Side-chain substitutions in a minibinder against an Archangiaceae cupin

The starting design was a 65-residue minibinder that laid two helices across strands and loops of its target, a cupin type-2 domain-containing protein from Archangiaceae. All structures and binding effects described here were predicted by a model, and experiments might show otherwise.

Target sequence: MMRTSLLMAVLCVSAGCARVPTVPVRYVVSSAEAPTFRISQGQGTAILLVNEETGARAASMGVLELQGGAGVAPHIHADSVEMLYVEQGEAVMAIEGQMMPVKQGDAVYIPAGVRHSAAIPDNVPSFRAVQVYVGPGPEARFRQGEPVK

Starting design: SELEEVIEIHEELIRNYEDFMRKLRKAPDKKKQKEYRSAFKILNKEETQEIERLAELEARGESPQ

Structure prediction before any mutation:
Amino acid sequence: MMRTSLLMAVLCVSAGCARVPTVPVRYVVSSAEAPTFRISQGQGTAILLVNEETGARAASMGVLELQGGAGVAPHIHADSVEMLYVEQGEAVMAIEGQMMPVKQGDAVYIPAGVRHSAAIPDNVPSFRAVQVYVGPGPEARFRQGEPVK
Amino acid sequence: SELEEVIEIHEELIRNYEDFMRKLRKAPDKKKQKEYRSAFKILNKEETQEIERLAELEARGESPQ
């Protein structure tokens, strides 16, 4: 009786542990070696640093670079918060119809489900930002672009 | 529904236009005005292109499909 019950508990734990193997965690990711893709119809790049492919489950992190005239079409991330940190340049974000200029040193917080878009004005040479999703997933779409590296 | 989605997009465009006009009035210099004009055009590119397509089709006497 107890041996059978213990065996059932062990089998349930083993079955749970035998589910899809997790990707080993990579603690440090080099941007020079990270997958990089063209985005925005060739007007930018996305560097995919930390995500599910590196074993991250809670959040993703990457870098976006966009040139003047580039845009990001309106969209929603239903299940992910998005955060940006502007490393260089300027942009104008539209969040629920309100234009929000952002510049170097600014942080952006977009709740899940909030519609947003972005523009890099033609007279701005370039824009570079760290992009974080909580949880990961939306950044996977960038893999559909042409690989750069 | 598709109609509700189209209405929401147009309402958002109206809000964006009103905000754009406010920002132009308050812009501190010509550089910032130019940035706002460029940004508004880029942010609303799809809607602008669709309006231009529909206007061109009407000028030819064609109906959109």
């Amino acid at each position: 009786m107890m041996r059978t019950s213990l065996l059932m508990a062990v089998l349930c734990v083993s079955a749970g542990c035998a589910r899809v193997p997790t990707v080993p965690v990579r603690y440090v990711v080099s941007s020079a070696e990270a997958p990089t893709f063209r985005i925005s119809q060739g007007q930018g790049t996305a560097i995919l640093l930390v995500n599910e492919e590196t074993g991250a489950r809670a959040a993703s992190m990457g870098v976006l670079e966009l040139q003047g005239g580039a845009g990001v079409a309106p969209h929603i991330h239903a299940d992910s918060v998005e955060m940006l940190y502007v490393e260089q340049g300027e942009a104008v974000m539209a969040i629920e119809g309100q234009m929000m200029p952002v510049k170097q040193g600014d942080a952006v917080y977009i709740p899940a489900g909030v519609r947003h878009s972005a523009a890099i004005p033609d007279n701005v040479p370039s824009f570079r930002a760290v992009q974080v999703y909580v949880g990961p997933g939306p950044e996977a779409r960038f893999r559909q672009g042409e690989p750069v590296k | 529904s598709e109609l509700e989605e189209v209405i929401e997009i147009h309402e958002e465009l109206i809000r964006n236009y009103e905000d754009f006009m406010r920002k132009l009035r308050k812009a501190p210099d010509k550089k910032k005005q130019k940035e706002y004009r460029s940004a508004f055009k880029i942010l609303n590119k799809e809607e602008t292109q669709e309006i231009e397509r529909l206007a061109e089709l009407e000028a030819r006497g064609e109906s959109p499909q």

The binder's first helix ran along target residues E96 to M99, with binder E12 forming a salt bridge to target R115. Its second helix placed A39, I42 and L43 on the target's strands and S38 beside the loop at P121 and D122. This design served as the reference until a candidate outranked it.

The first candidate, K34Y, was predicted to be neutral. The tyrosine kept the lysine's contact with target N123 and hydrogen-bonded to D122, but binder S38 lost a hydrogen bond to that aspartate, suggesting an even exchange.

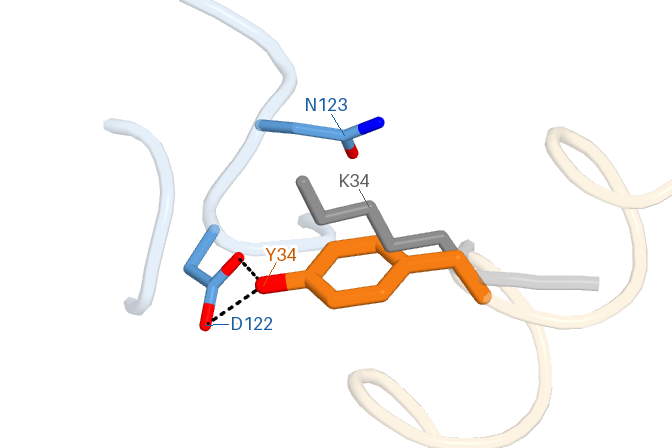
K34Y beside target D122 and N123, with the old side chain gray, the new one orange and target residues blue. Throughout, dashed lines are the polar contacts of just the one model drawn; the description keeps to bonds found in a majority of the models.

K23E, in the first helix, was predicted to bind worse. The lysine had rested against target M99 and hydrogen-bonded to its backbone, whereas the glutamate only grazed M99 and P101. Binder N16 also lost contacts with target G97.

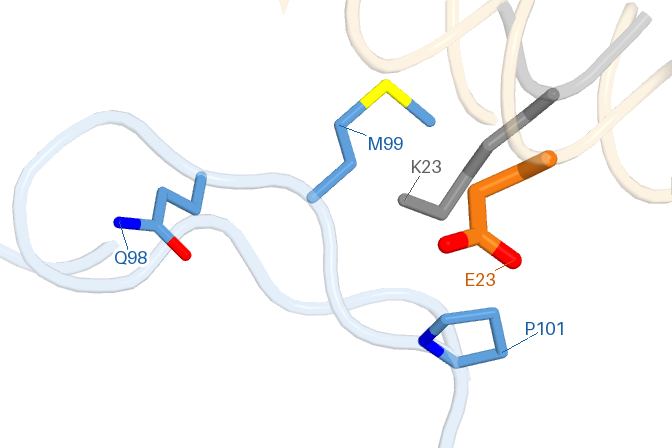
K23E with target Q98, M99 and P101.

Y36E+L43E produced a large predicted loss. Y36 had lain against target P101, and L43 among A94, M99 and S117 to A119. The candidate could not be placed reliably. Charge probably suited these largely nonpolar sites poorly, although the two effects were not separable.

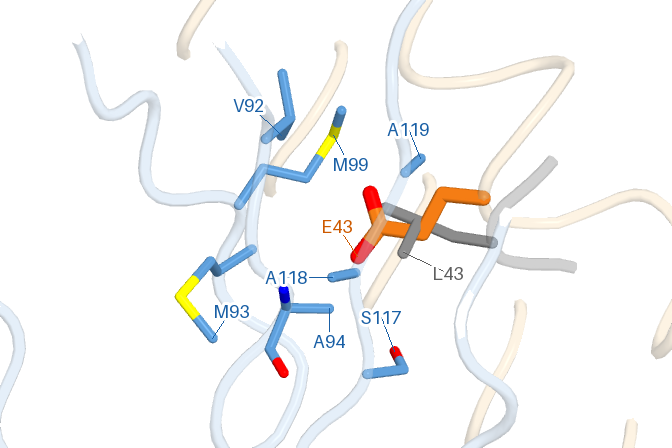
L43E laid onto the reference pose, near target A94, M99 and S117 to A119.

A39I came out behind in the prediction. Both side chains touched target V92, so the added bulk found no new partner, while the salt bridge from binder K32 to target E90 disappeared. The site may have had room only for a small residue.

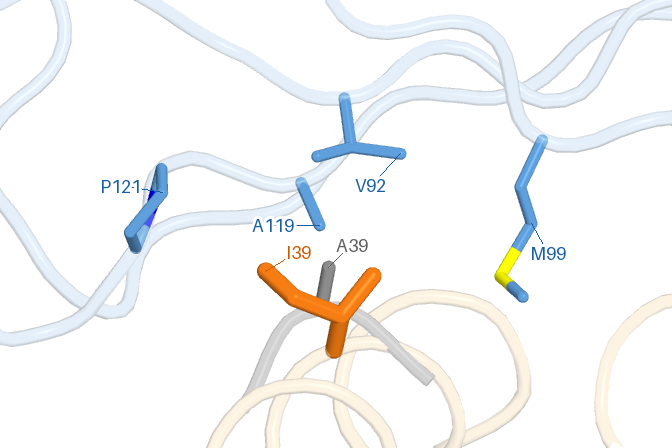
A39I with target V92, M99, A119 and P121.

L43Q was predicted to be strongly deleterious, and no dependable binding arrangement emerged. Glutamine is close to leucine in size, so the likely difficulty was burying a flexible amide between target A94, M99 and A119 without satisfying its hydrogen bonds.

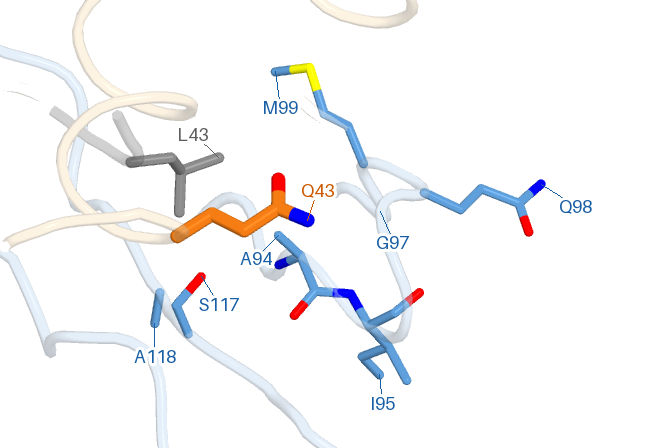
L43Q superimposed on the reference pose, near target A94, M99 and S117.

With S38Y+I42F, predicted binding was far worse. S38 had hydrogen-bonded to target D122, and I42 had fitted against G69 and A119. The new complex was too uncertain to interpret, but either ring might have crowded the helix away from the target.

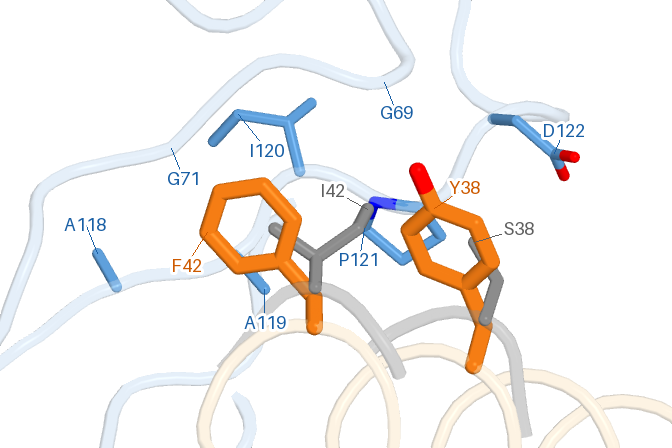
S38Y+I42F with target G69, A119, P121 and D122.

D19V+E35V gave a predicted loss. V35 retained contact with target P121 and removed a negative charge near E90, but V19 lacked the aspartate's hydrogen bond to the target M99 backbone, and binder N16 loosened from G97. These losses may have outweighed any relief of repulsion.

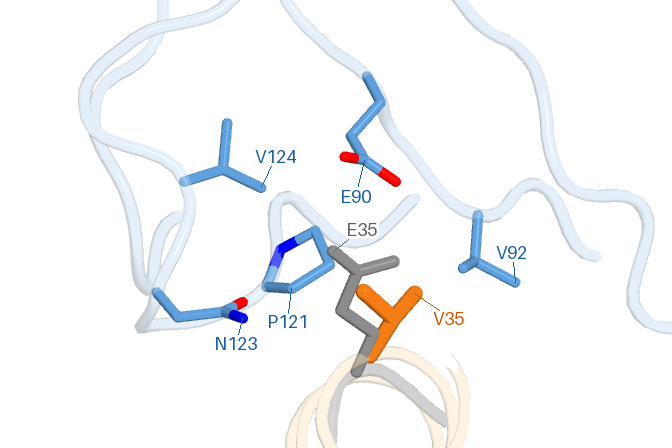
E35V with target E90, V92 and P121.

L43H left the prediction essentially unchanged. Histidine preserved the leucine's contacts, reached target M93, and hydrogen-bonded to S117 and the V92 backbone. Those bonds plausibly paid for burying a polar ring, a compensation that glutamine apparently had not achieved.

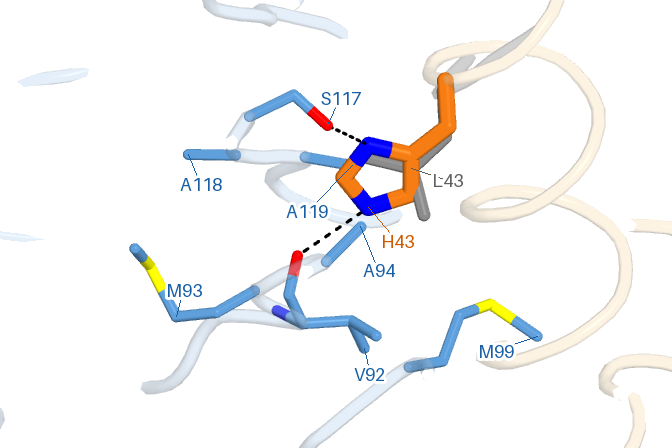
L43H among target V92, M93, A94, M99 and S117.

S38K fell far behind in the prediction and yielded no trustworthy complex. Although lysine might have paired with target D122, the serine's close fit against P121 and its hydrogen bonds to D122 seemed to matter more than complementary charge.

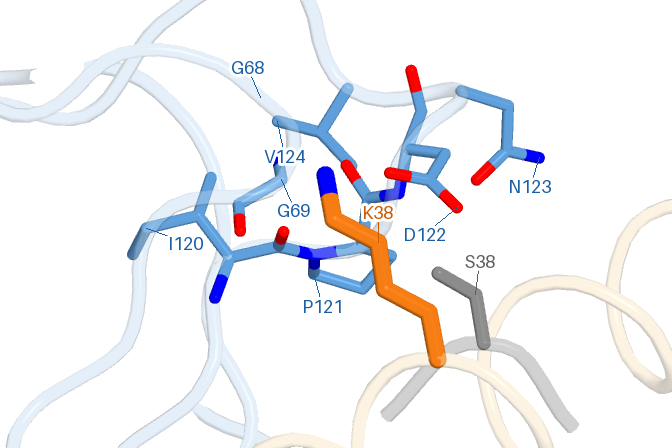
S38K laid onto the reference pose, beside target P121, D122 and N123.

For Y36V, the predicted loss was large. The tyrosine had covered target P101, and without it the binder had no well-defined placement. Aromatic rings stack well on proline, and the short, branched valine probably could not span the gap.

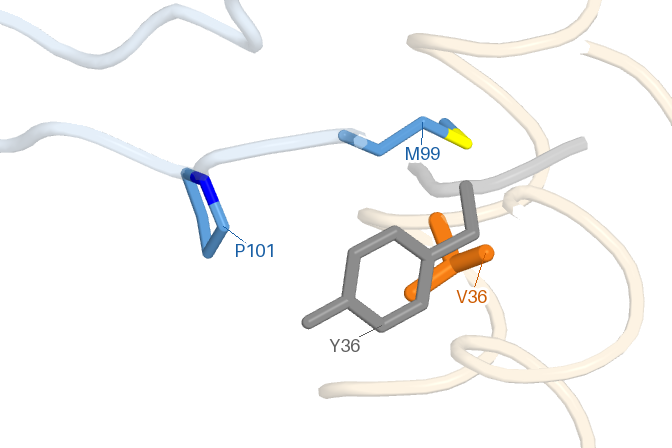
Y36V superimposed on the reference pose, near target M99 and P101.

E46L was predicted to be beneficial and became the reference. Where the glutamate had only brushed target A73, the leucine settled against G71, V72 and A73, presumably extending the second helix's nonpolar seam. Binder E8, I9 and E12 also gained contacts with target R115, although the K32 salt bridge was lost.

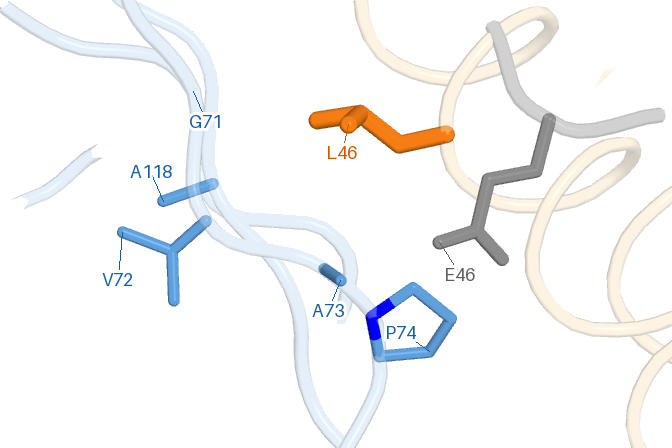
E46L with target G71, V72, A73 and P74.

On this background, K23E+L43H was predicted to bind worse. H43 again hydrogen-bonded to target V92 and S117, while E23 gave up the lysine's hold on M99. The earlier single substitutions pointed to K23E as the likelier cause.

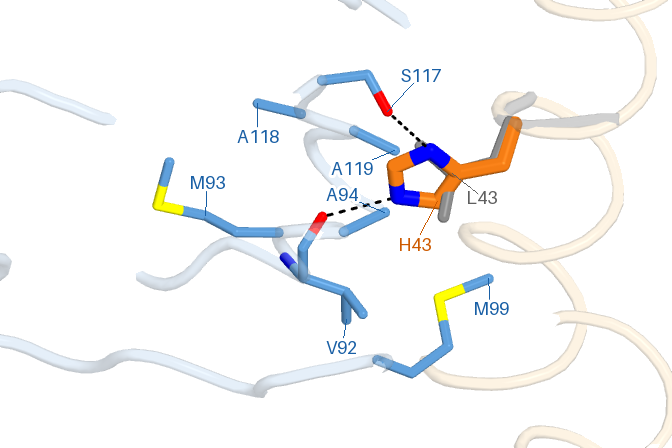
L43H, from K23E+L43H, with target V92, M99 and S117.

E5W came out level with the reference in the prediction. The glutamate's salt bridge to target R115 disappeared, and the tryptophan found no lasting partner. Binder E47 paired with R115 instead, perhaps offsetting the loss.

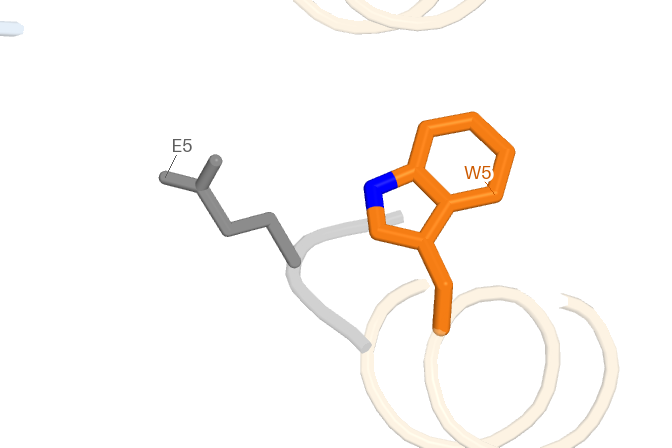
E5W, with the earlier binder laid onto the new pose and no target residue near enough to draw.

I42A was predicted to be highly deleterious. The alanine touched target P121 but no longer covered G69 and A119. Because these residues offer little side chain of their own, the binder probably had to supply the bulk that filled the space.

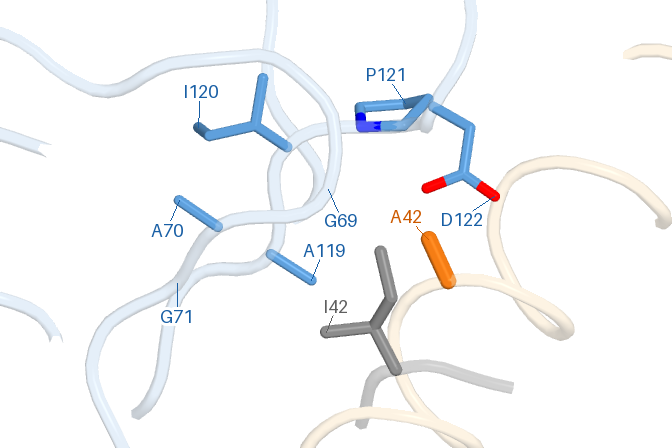
I42A with target G69, A119 and P121.

The predicted effect of I42V+E47M was neutral, and neither substitution was retained. Valine still reached target G69 and A119, and methionine took over the glutamate's contact with P74. A slightly smaller branched residue thus appeared adequate at position 42, at least in this pairing.

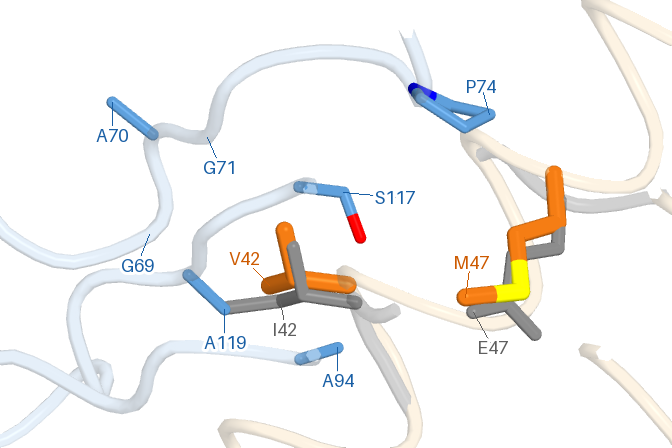
I42V+E47M with target G69, P74 and A119.

L43F resulted in a predicted loss. The ring kept the leucine's partners and added target V92 and M99, yet binder I9 lost its contact with R115 and E12 its salt bridge. Larger than histidine and lacking its hydrogen bonds, phenylalanine may have shifted the binder without compensation.

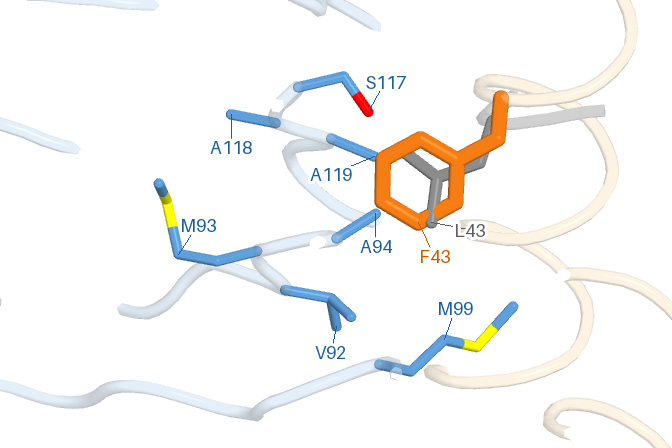
L43F among target V92, A94, M99 and A119.

E35F+Y36F came out ahead in the prediction, and both substitutions joined E46L in the reference. E35 had touched target P121 while lying near the like-charged E90; F35 spread across E90, V92, P101, P121 and V124. F36 sat firmly on P101, which the tyrosine had only skimmed in the preceding reference. Reduced repulsion and broader nonpolar coverage were plausible causes, but neither substitution was tested alone.

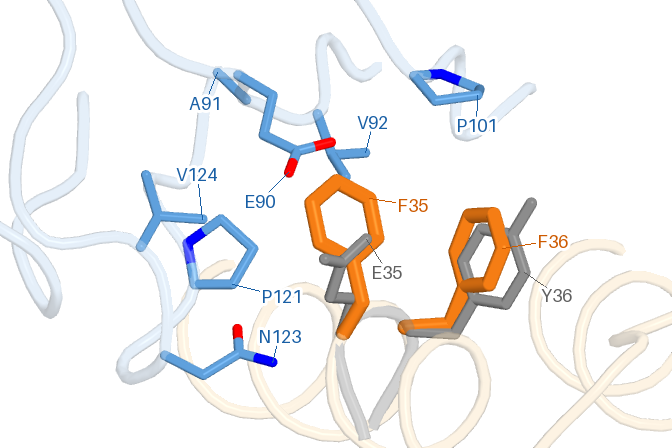
E35F+Y36F with target E90, V92, P101, P121 and V124.

E12N+A39Y was predicted to bind far worse, with no reliable docked structure. E12 had hydrogen-bonded to the backbone of target G97, and A39 had faced V92. Crowding by tyrosine would agree with the A39I result, though the shorter residue at position 12 could also have contributed.

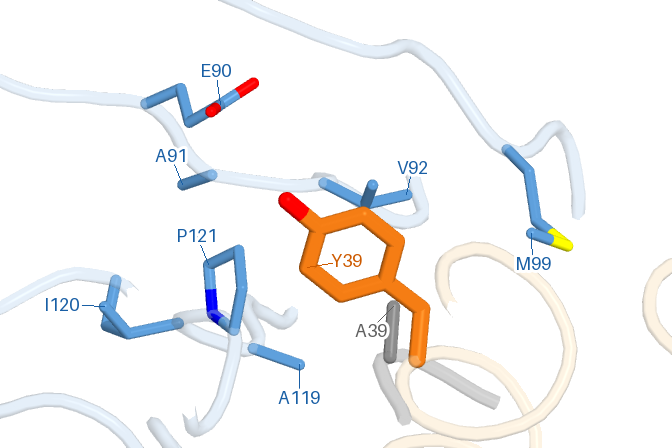
A39Y with target V92, M99, A119 and P121.

E47F brought a predicted gain and was carried forward. Like the glutamate, the phenylalanine lay against target P74, but its flat ring probably matched the proline better. Contacts along the first helix also changed: E2 and V6 engaged target R115 and I9 met E96, while E8 lost its salt bridge and D19 its hydrogen bond to M99.

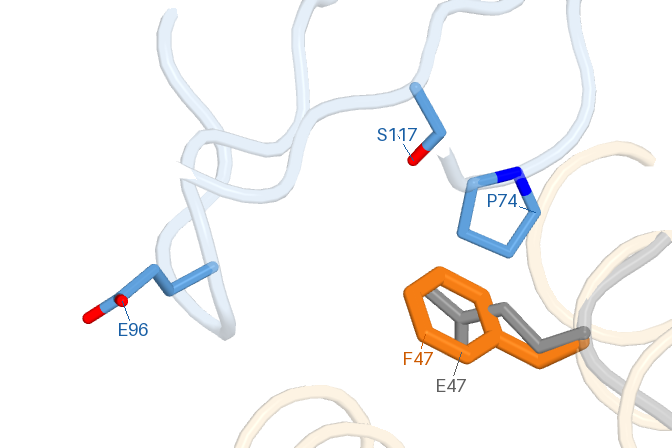
E47F with target P74, E96 and S117.

The best design overall carried E35F+Y36F+E46L+E47F. It was predicted to bind far better than the starting design, and its interface was modelled with confidence.

Final design: SELEEVIEIHEELIRNYEDFMRKLRKAPDKKKQKFFRSAFKILNKLFTQEIERLAELEARGESPQ

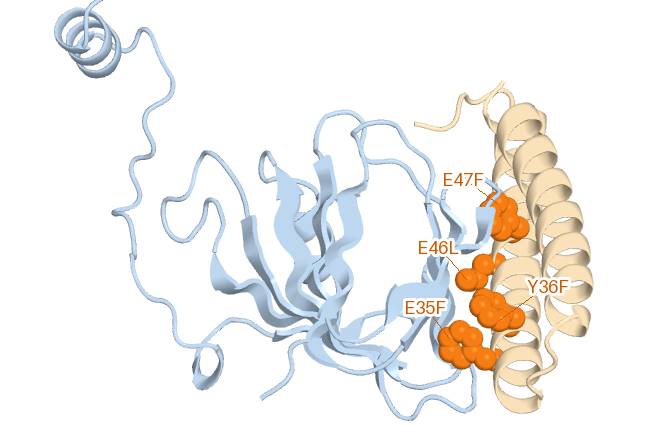
The final complex, with the target pale blue, the binder pale orange and the side chains of E35F+Y36F+E46L+E47F as orange spheres.

Taken together, the predictions favored a continuous nonpolar face on the binder's second helix. At one end, phenylalanines at 35 and 36 jointly covered the target around V92, P101 and P121. At the other, leucine at 46 lay along G71 to A73, and phenylalanine at 47 met P74. Between them, the preferred residues were a small, hydrogen-bonding serine at 38 for target D122, alanine at 39 against V92, isoleucine or possibly valine at 42 over G69 and A119, and leucine at 43, where histidine was also tolerated. The first helix supported this face with nonpolar contacts to target M99, hydrogen bonds from N16, and acidic residues near target R115.

The predictions disfavored long or bulky side chains at binder positions 38 and 39, shortening to valine at 36 or alanine at 42, glutamate at 23, and glutamine, phenylalanine or probably glutamate at 43. The predicted gains came from extending nonpolar coverage at both ends of the second helix's contact face while preserving the close fit at its center.